# Fitting a minibinder to a bacterial DUF2794 protein

An exposed β-strand beside a helix poses a mixed chemical problem. The strand offers backbone groups for hydrogen bonding, while the surrounding side chains mingle nonpolar surface with charge. A binder must complement both to repay the cost of displacing water. Our target, a bacterial DUF2794 domain-containing protein, presents such a site.

Target sequence: MPHLIRLSDYQNKPKAKNSKVFFDRAELTQLLGLYSEFVAKGDWRDYAIDHLSDAAMFSVFRHAHESPLLTVIKTTDHKRKRTGFQLFHGEKRIKKSQSLGEILSIMRDRPRLVRD

Starting minibinder, 74 residues: SERMEAFLRMHELMQEAVEAVEENEEGANEALRELLKGEENVELSFDPKTRIITLTHLKFGGRQTYKIPPKPPQ

The two are predicted to dock like this:
Amino acid sequence: MPHLIRLSDYQNKPKAKNSKVFFDRAELTQLLGLYSEFVAKGDWRDYAIDHLSDAAMFSVFRHAHESPLLTVIKTTDHKRKRTGFQLFHGEKRIKKSQSLGEILSIMRDRPRLVRD
Amino acid sequence: SERMEAFLRMHELMQEAVEAVEENEEGANEALRELLKGEENVELSFDPKTRIITLTHLKFGGRQTYKIPPKPPQ
């Protein structure tokens, strides 16, 4: 059965080793480039980037001051030196991949996800 | 574009802000004000209670945060 991993699980982690997960410049260029494209189309209005203990999060919003429409979370497993990306629609994880390109492709196909 | 350049500049500014806060949390907000000299349309601050750095672009929008992790023992 699915383990429902929620966005809030990353926002309240109690502690971290000093890992400092950031999107790098190439990743930001891709994320913010897609954001700018879909803002111009009227699908998204705002973004946020949040850096927490073990994760960097990029969120897009249909309306400011609401819950995010889509969130990309970057994590790094320092023991295995693996970087992973997860895509959330609201609180639900809809994709996990080591490829940011795969995440972006899905975001591009679903710029206006409908709430239940 | 002007929007993309602003976004990338904010990324650089956040990295500088993190370094400044990690160097001296008590003097952090004064240091952040120094970083903002020459910058327009940007707000940058550090909240010592939450230990969160917040960076906002007033013209193009967007918010970036960084939570300073707990200091290790020793």

All structures and binding outcomes here are predictions, with no affinity measurements behind them.

Initially, the binder's third strand, from Gly62 to Lys67, runs along target residues Asp46 to His51. Its first helix lays Met4, Phe7 and His11 against a patch formed by target Leu28, Leu32, Tyr35 and Tyr47, while binder Glu12 and Glu22 form salt bridges with target Arg25 and Lys20, respectively. Each candidate is made from, and compared with, the best design so far, called the reference.

## Candidate 1: G62M and K67Y

Together, G62M and K67Y are predicted to be strongly deleterious. The original strand residues make backbone hydrogen bonds, Gly62 to target Asp46 and Lys67 to target His51. The candidate cannot be placed reliably on the target. A side chain at position 62 may obstruct strand pairing, but either replacement could be responsible.

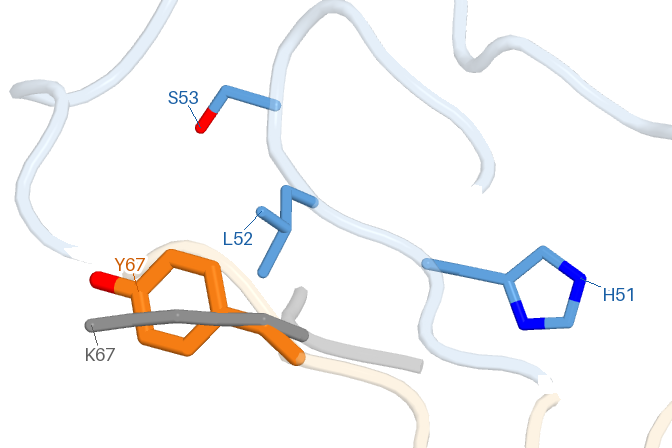
K67Y near target His51, Leu52 and Ser53, with the old side chain gray, the new one orange and target residues blue. Only one of the repeated predictions is pictured each time, with dashes for its possible hydrogen bonds; the text goes by what most predictions agree on, which may be fewer bonds.

## Candidate 2: M4W and E16D

The first-helix replacements M4W and E16D are expected to hurt. Trp4 keeps methionine's contact with target Leu32 and also reaches Thr29, while binder position 16 has no stable contact before or after. These contacts do not explain the setback.

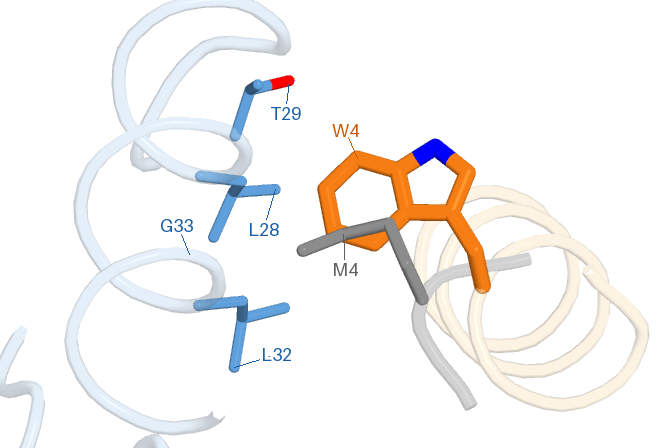
M4W beside target Leu28, Thr29, Leu32 and Gly33.

## Candidate 3: L8E and Q64D

Combining L8E with Q64D is expected to hurt considerably. Helix position 8 still only grazes target Arg25 and Thr29. On the strand, Asp64 retains glutamine's contact with target Ile49 and adds a hydrogen bond to His51. Holding a carboxylate against nonpolar surface may cost more than that bond returns.

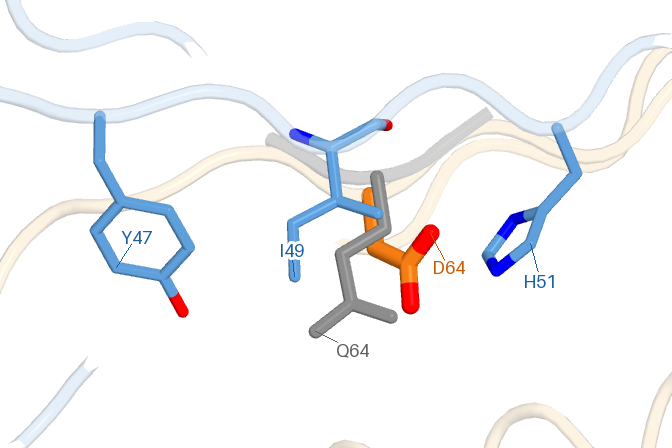
Q64D with target Tyr47, Ile49 and His51.

## Candidate 4: L8Q and Y66L

L8Q with Y66L is predicted to be neutral, so the reference stands. Position 8 remains peripheral, and Leu66 lies against target Phe22 and His51 as tyrosine does, suggesting that a ring is dispensable. The binder shifts: its Met4 gains target Gly33 and its Pro69 gains target Lys20, but the salt bridge to target Arg25 and a backbone hydrogen bond from binder Thr65 to target His51 disappear.

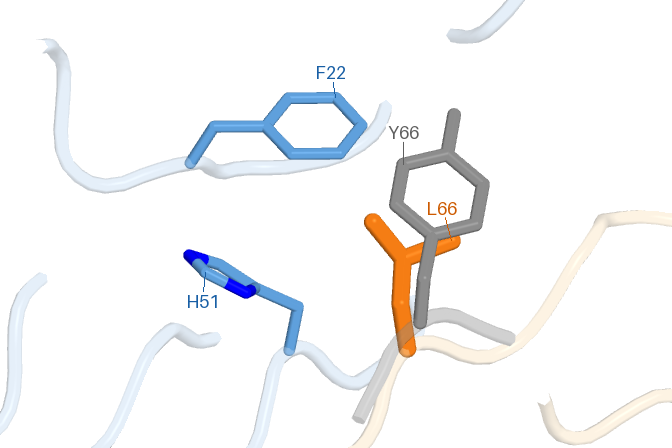
Y66L against target Phe22 and His51, with the old binder superimposed on the new pose.

## Candidate 5: R3N and M10L

Little change is expected from R3N and M10L, and neither is kept. Both lie at the helix's margin of contact: Asn3 loses arginine's glancing touch on target Ser36, and Leu10, like methionine, only brushes target Tyr47. New contacts from binder His11 to the target's Phe23 backbone and from binder Val18 to target Lys20 bring no evident net gain.

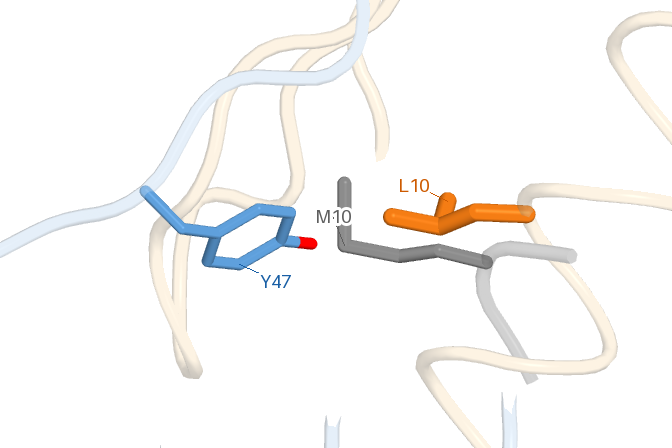
M10L near target Tyr47.

## Candidate 6: F7L and E12R

The pair F7L and E12R is predicted to be deleterious. Leu7 still meets target Leu32 and Tyr47 but lacks phenylalanine's reach to Tyr35. Arg12 turns the salt bridge with target Arg25 into a meeting of positive charges, a plausible source of the penalty.

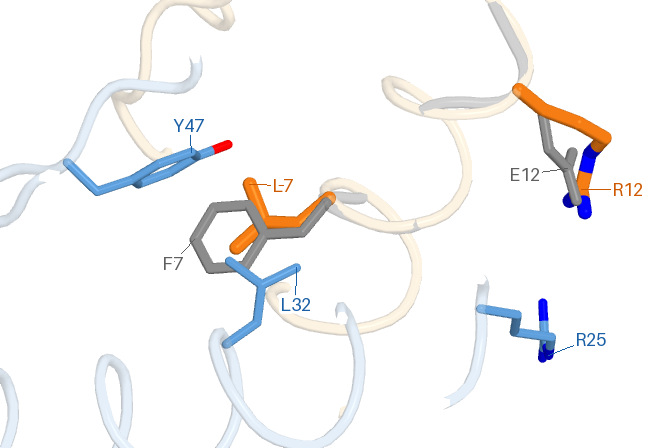
F7L and E12R with target Arg25, Leu32 and Tyr47, the old binder superimposed on the new pose.

## Candidate 7: L8A and R63D

L8A and R63D are expected to hurt substantially. Alanine trims an already marginal helix contact. Asp63 keeps arginine's backbone pairing with target Ile49 but loses that with Tyr47, although binder Val18 gains target Lys20. Repulsion from target Asp46 and Asp50 may be unsettling the strand.

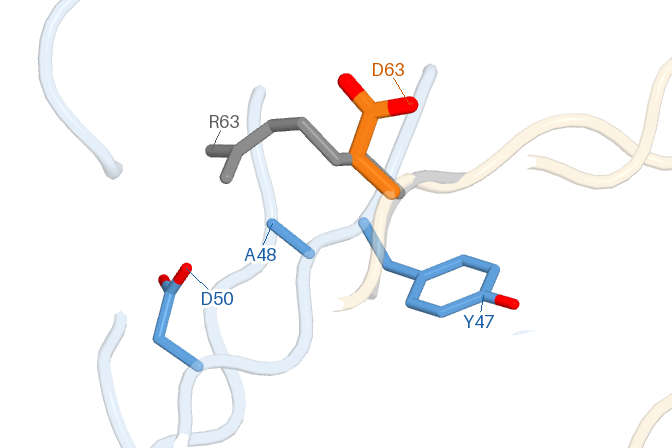
R63D opposite target Tyr47, Ala48 and Asp50.

## Candidate 8: Y66Q and P70V

A strongly deleterious effect is predicted for Y66Q with P70V. In the reference, Tyr66 covers target Phe22 and His51, while Pro70, in a loop, skims target Pro14. No dependable binding arrangement emerges for the candidate. Glutamine may cover those rings poorly, and losing proline may loosen the loop.

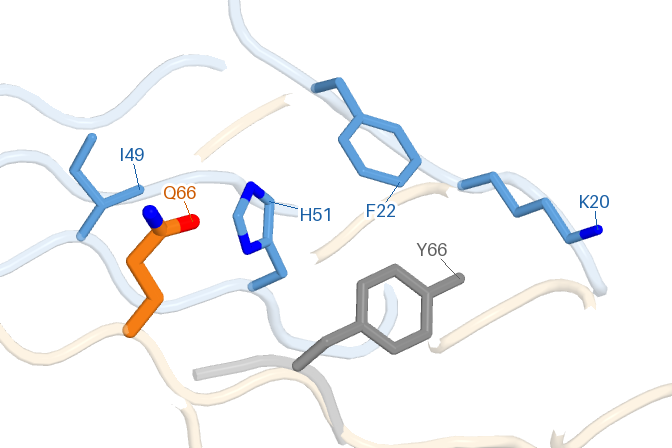
Y66Q overlaid on the reference pose, with target Lys20, Phe22, Ile49 and His51.

## Candidate 9: E12D and Q64F

E12D with Q64F is predicted to be strongly deleterious. Asp12 preserves the salt bridge to target Arg25, and Phe64 adds target Tyr47 to the existing Ile49 contact. Nothing in these contacts accounts for the result, a reminder that extra packing need not improve a design.

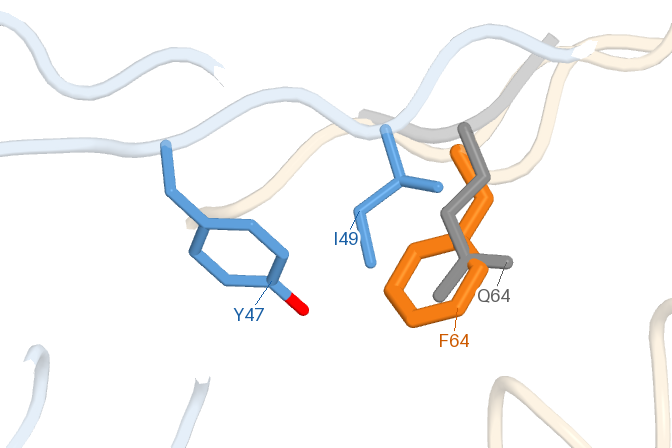
Q64F beside target Tyr47 and Ile49.

## Candidate 10: R33K and Q64H

R33K and Q64H are expected to help, and this candidate becomes the reference. Position 33, in the second helix, makes no lasting target contact with either residue. His64 keeps the contact with target Ile49 and both rests against and hydrogen-bonds to Tyr47. A ring with polar atoms plausibly suits that tyrosine, although the replacements are not tested separately. Binder Leu8 also settles against target Leu28, and binder His11 bonds to the backbone of target Phe23.

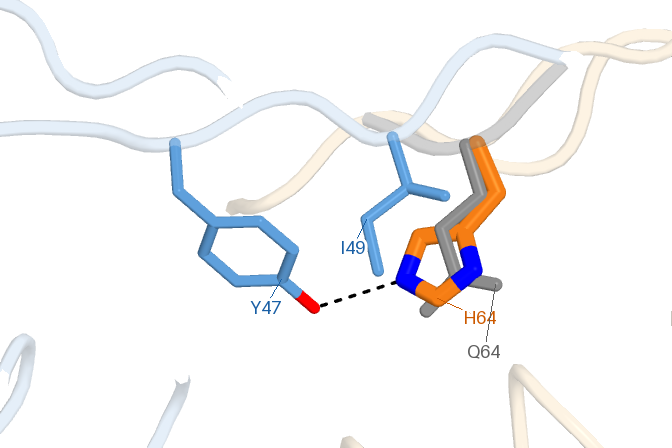
Q64H beside target Tyr47 and Ile49.

## Candidate 11: L8K and G62E

Introducing L8K and G62E is expected to hurt severely. In the reference, Leu8 contacts target Leu28 and the Gly62 backbone bonds to target Asp46; the candidate has no trustworthy docked structure. Lysine would bring charge to a nonpolar contact, and glutamate would add bulk and negative charge near an aspartate.

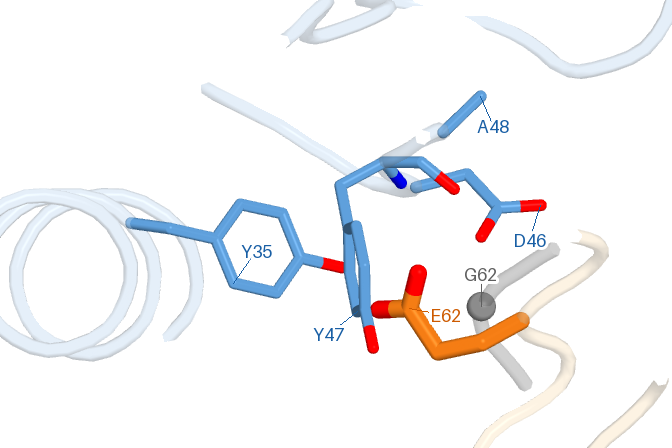
G62E overlaid on the reference pose, with target Tyr35, Asp46, Tyr47 and Ala48.

## Candidate 12: E22F and Y66S

The prediction for E22F with Y66S is strongly deleterious. Phenylalanine at binder position 22 gives up the salt bridge to target Lys20 and finds no steady partner. Ser66 hydrogen-bonds to target His51 but loses tyrosine's packing against target Lys20, Phe22 and His51. A new contact between binder Lys67 and target Lys15 apparently cannot compensate.

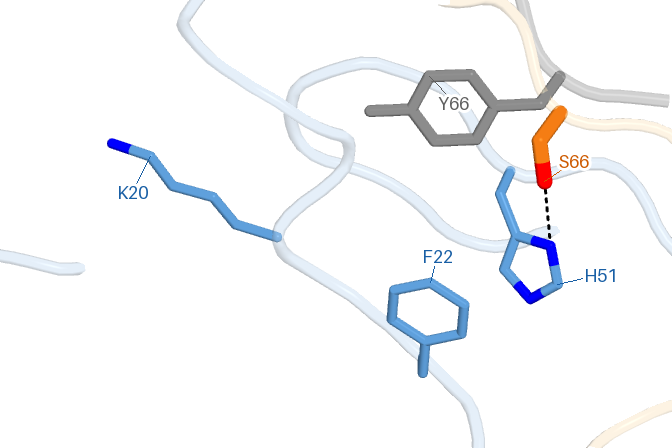
Y66S with target Lys20, Phe22 and His51.

## Candidate 13: F7M and Q15L

F7M and Q15L are predicted to be beneficial, and both pass into the new reference. Met7 holds target Leu32 and Tyr47 while relinquishing Tyr35. Farther along the helix, Leu15 takes over glutamine's contact with target Phe22. A nonpolar partner may suit that ring better, though the gain cannot be assigned to either replacement alone.

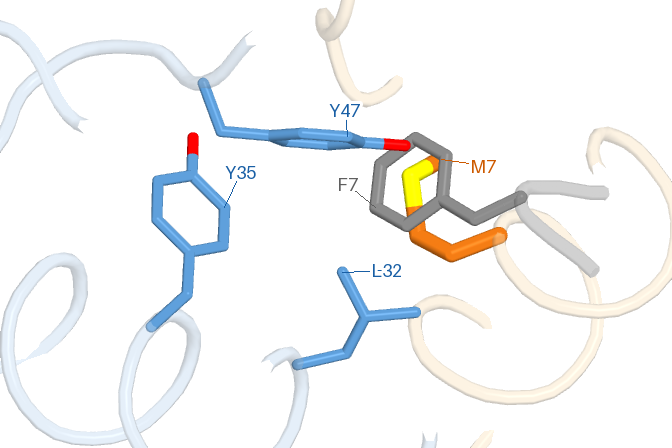
F7M among target Leu32, Tyr35 and Tyr47.

## Candidate 14: A17I and H64V

A17I with H64V is expected to hurt greatly. Helix position 17 stays out of steady contact, and Val64 retains target Ile49 but loses histidine's interactions with Tyr47. The binder shifts, its Val18 and Arg63 meeting target Phe22 and Ala48, respectively. Meanwhile its His11 and Tyr66 leave target Phe22, and Tyr66 also leaves target Lys20.

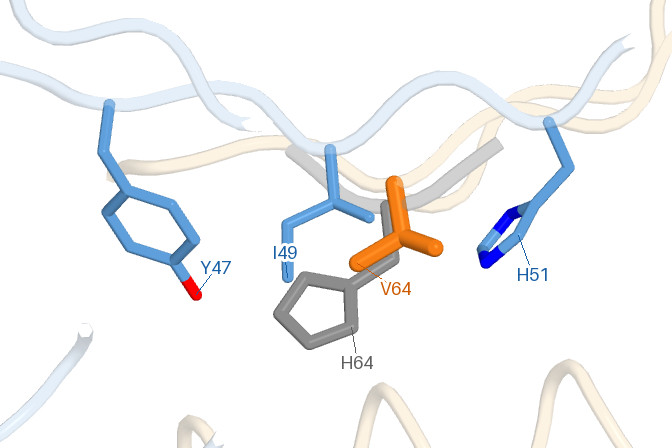
H64V with target Tyr47, Ile49 and His51.

## Candidate 15: H64V and K67R

Paired with K67R, H64V is predicted to be deleterious. Valine again loses target Tyr47. Arg67 maintains backbone pairing with target His51 but lacks lysine's packing against Leu52. The smaller penalty than in candidate 14 suggests that Ile17 contributes there, perhaps by disturbing the binder's own packing.

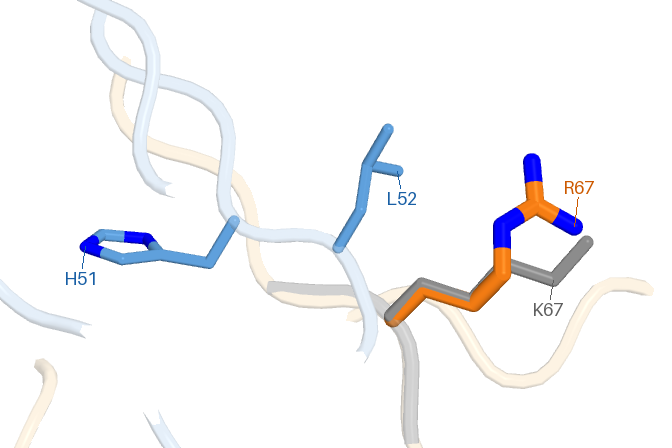
K67R beside target His51 and Leu52.

## Candidate 16: M7Y and H11Q

A neutral outcome is predicted for M7Y with H11Q, leaving the reference unchanged. Tyr7 adds target Tyr35 to methionine's contacts. Gln11 preserves histidine's contact with target Leu28 and its hydrogen bond to the Phe23 backbone, but loses Phe22. Binder Val18 gains target Lys20. These gains and losses may offset one another.

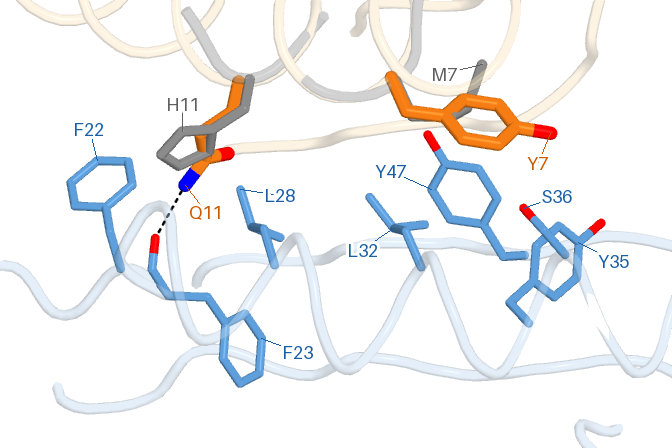
M7Y and H11Q with target Phe22, Phe23, Leu28, Leu32, Tyr35 and Tyr47.

## Candidate 17: G62M and T65W

G62M and T65W together are expected to hurt badly. The reference's Gly62 bonds to target Asp46, while its Thr65 pairs with target Ile49 and His51 and hydrogen-bonds to Asp50. As with the other replacements of Gly62, no reliable complex is obtained. That pattern implicates the loss of glycine, although the bulky tryptophan could also interfere.

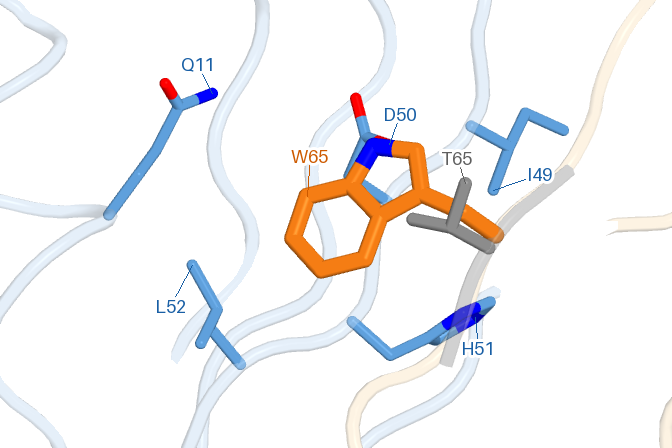
T65W overlaid on the reference pose, with target Gln11, Ile49, Asp50, His51 and Leu52.

## Candidate 18: M7F and H64V

M7F combined with H64V is predicted to be deleterious. Phe7 regains target Tyr35, while Val64 forfeits histidine's hydrogen bond and packing with target Tyr47. Valine now accompanies a decline with three different partners, which supports the inference that His64 matters.

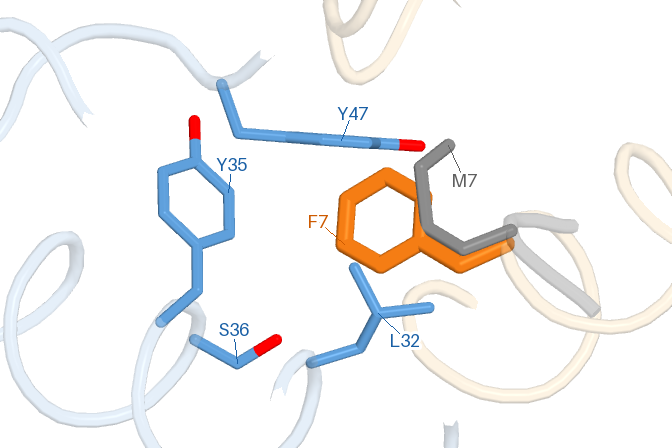
M7F among target Leu32, Tyr35, Ser36 and Tyr47.

## Candidate 19: R3K and T65K

R3K and T65K are expected to hurt. Arg3 lightly touches target Ser36 and Val39, and lysine grazes only the latter. Lys65 preserves the strand's backbone bonds but loses threonine's hydrogen bond to target Asp50, with no salt bridge in its place. A short, well-placed hydroxyl may serve better here than a flexible opposite charge.

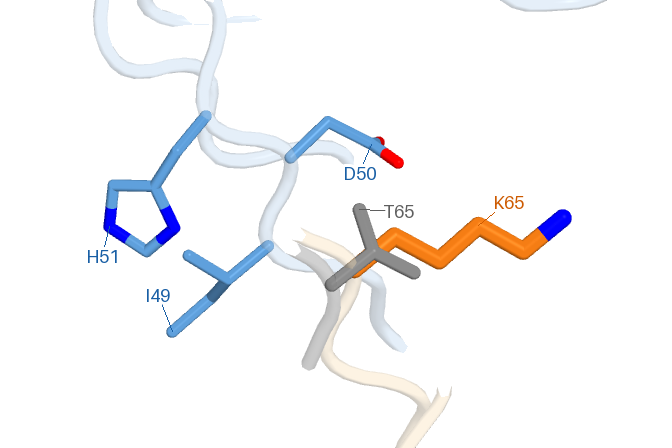
T65K opposite target Ile49, Asp50 and His51.

## The resulting design

Candidate 13 is the best design overall. It carries F7M, Q15L, R33K and Q64H, has a confidently modelled interface, and is predicted to be far better than the starting binder.

Final sequence: SERMEAMLRMHELMLEAVEAVEENEEGANEALKELLKGEENVELSFDPKTRIITLTHLKFGGRHTYKIPPKPPQ

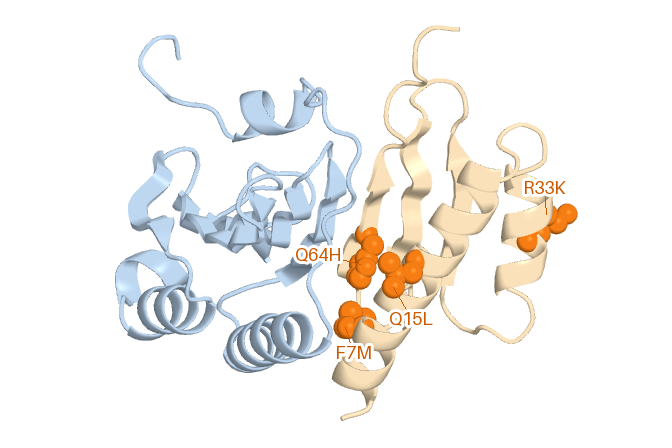
The final complex, with the target pale blue, the binder pale orange and side chains that differ from the start as orange spheres.

## What this target wants from a binder

Because the replacements come in pairs, preferences at single positions are inferences. The predictions favor a binder strand, positions 62 to 67, paired with target Asp46 to His51. Along it, they favor glycine at 62, arginine at 63 for a salt bridge to target Asp50, histidine at 64 against target Tyr47 and Ile49, and threonine at 65. Binder position 66 appears to need substantial nonpolar surface, from tyrosine or leucine, over target Phe22 and His51.

On the binder's first helix, the favored arrangement has Met4, Met7, Leu8 and Leu15 covering target Leu32, Tyr47, Leu28 and Phe22. Binder position 11 supplies a hydrogen bond to the target backbone, from histidine or glutamine, and glutamates at 12 and 22 face target Arg25 and Lys20.

The predictions disfavor bulk at binder positions 62 and 65, acidic residues at 62 to 64, valine or phenylalanine at 64, serine or glutamine at 66, and positive charge at 12.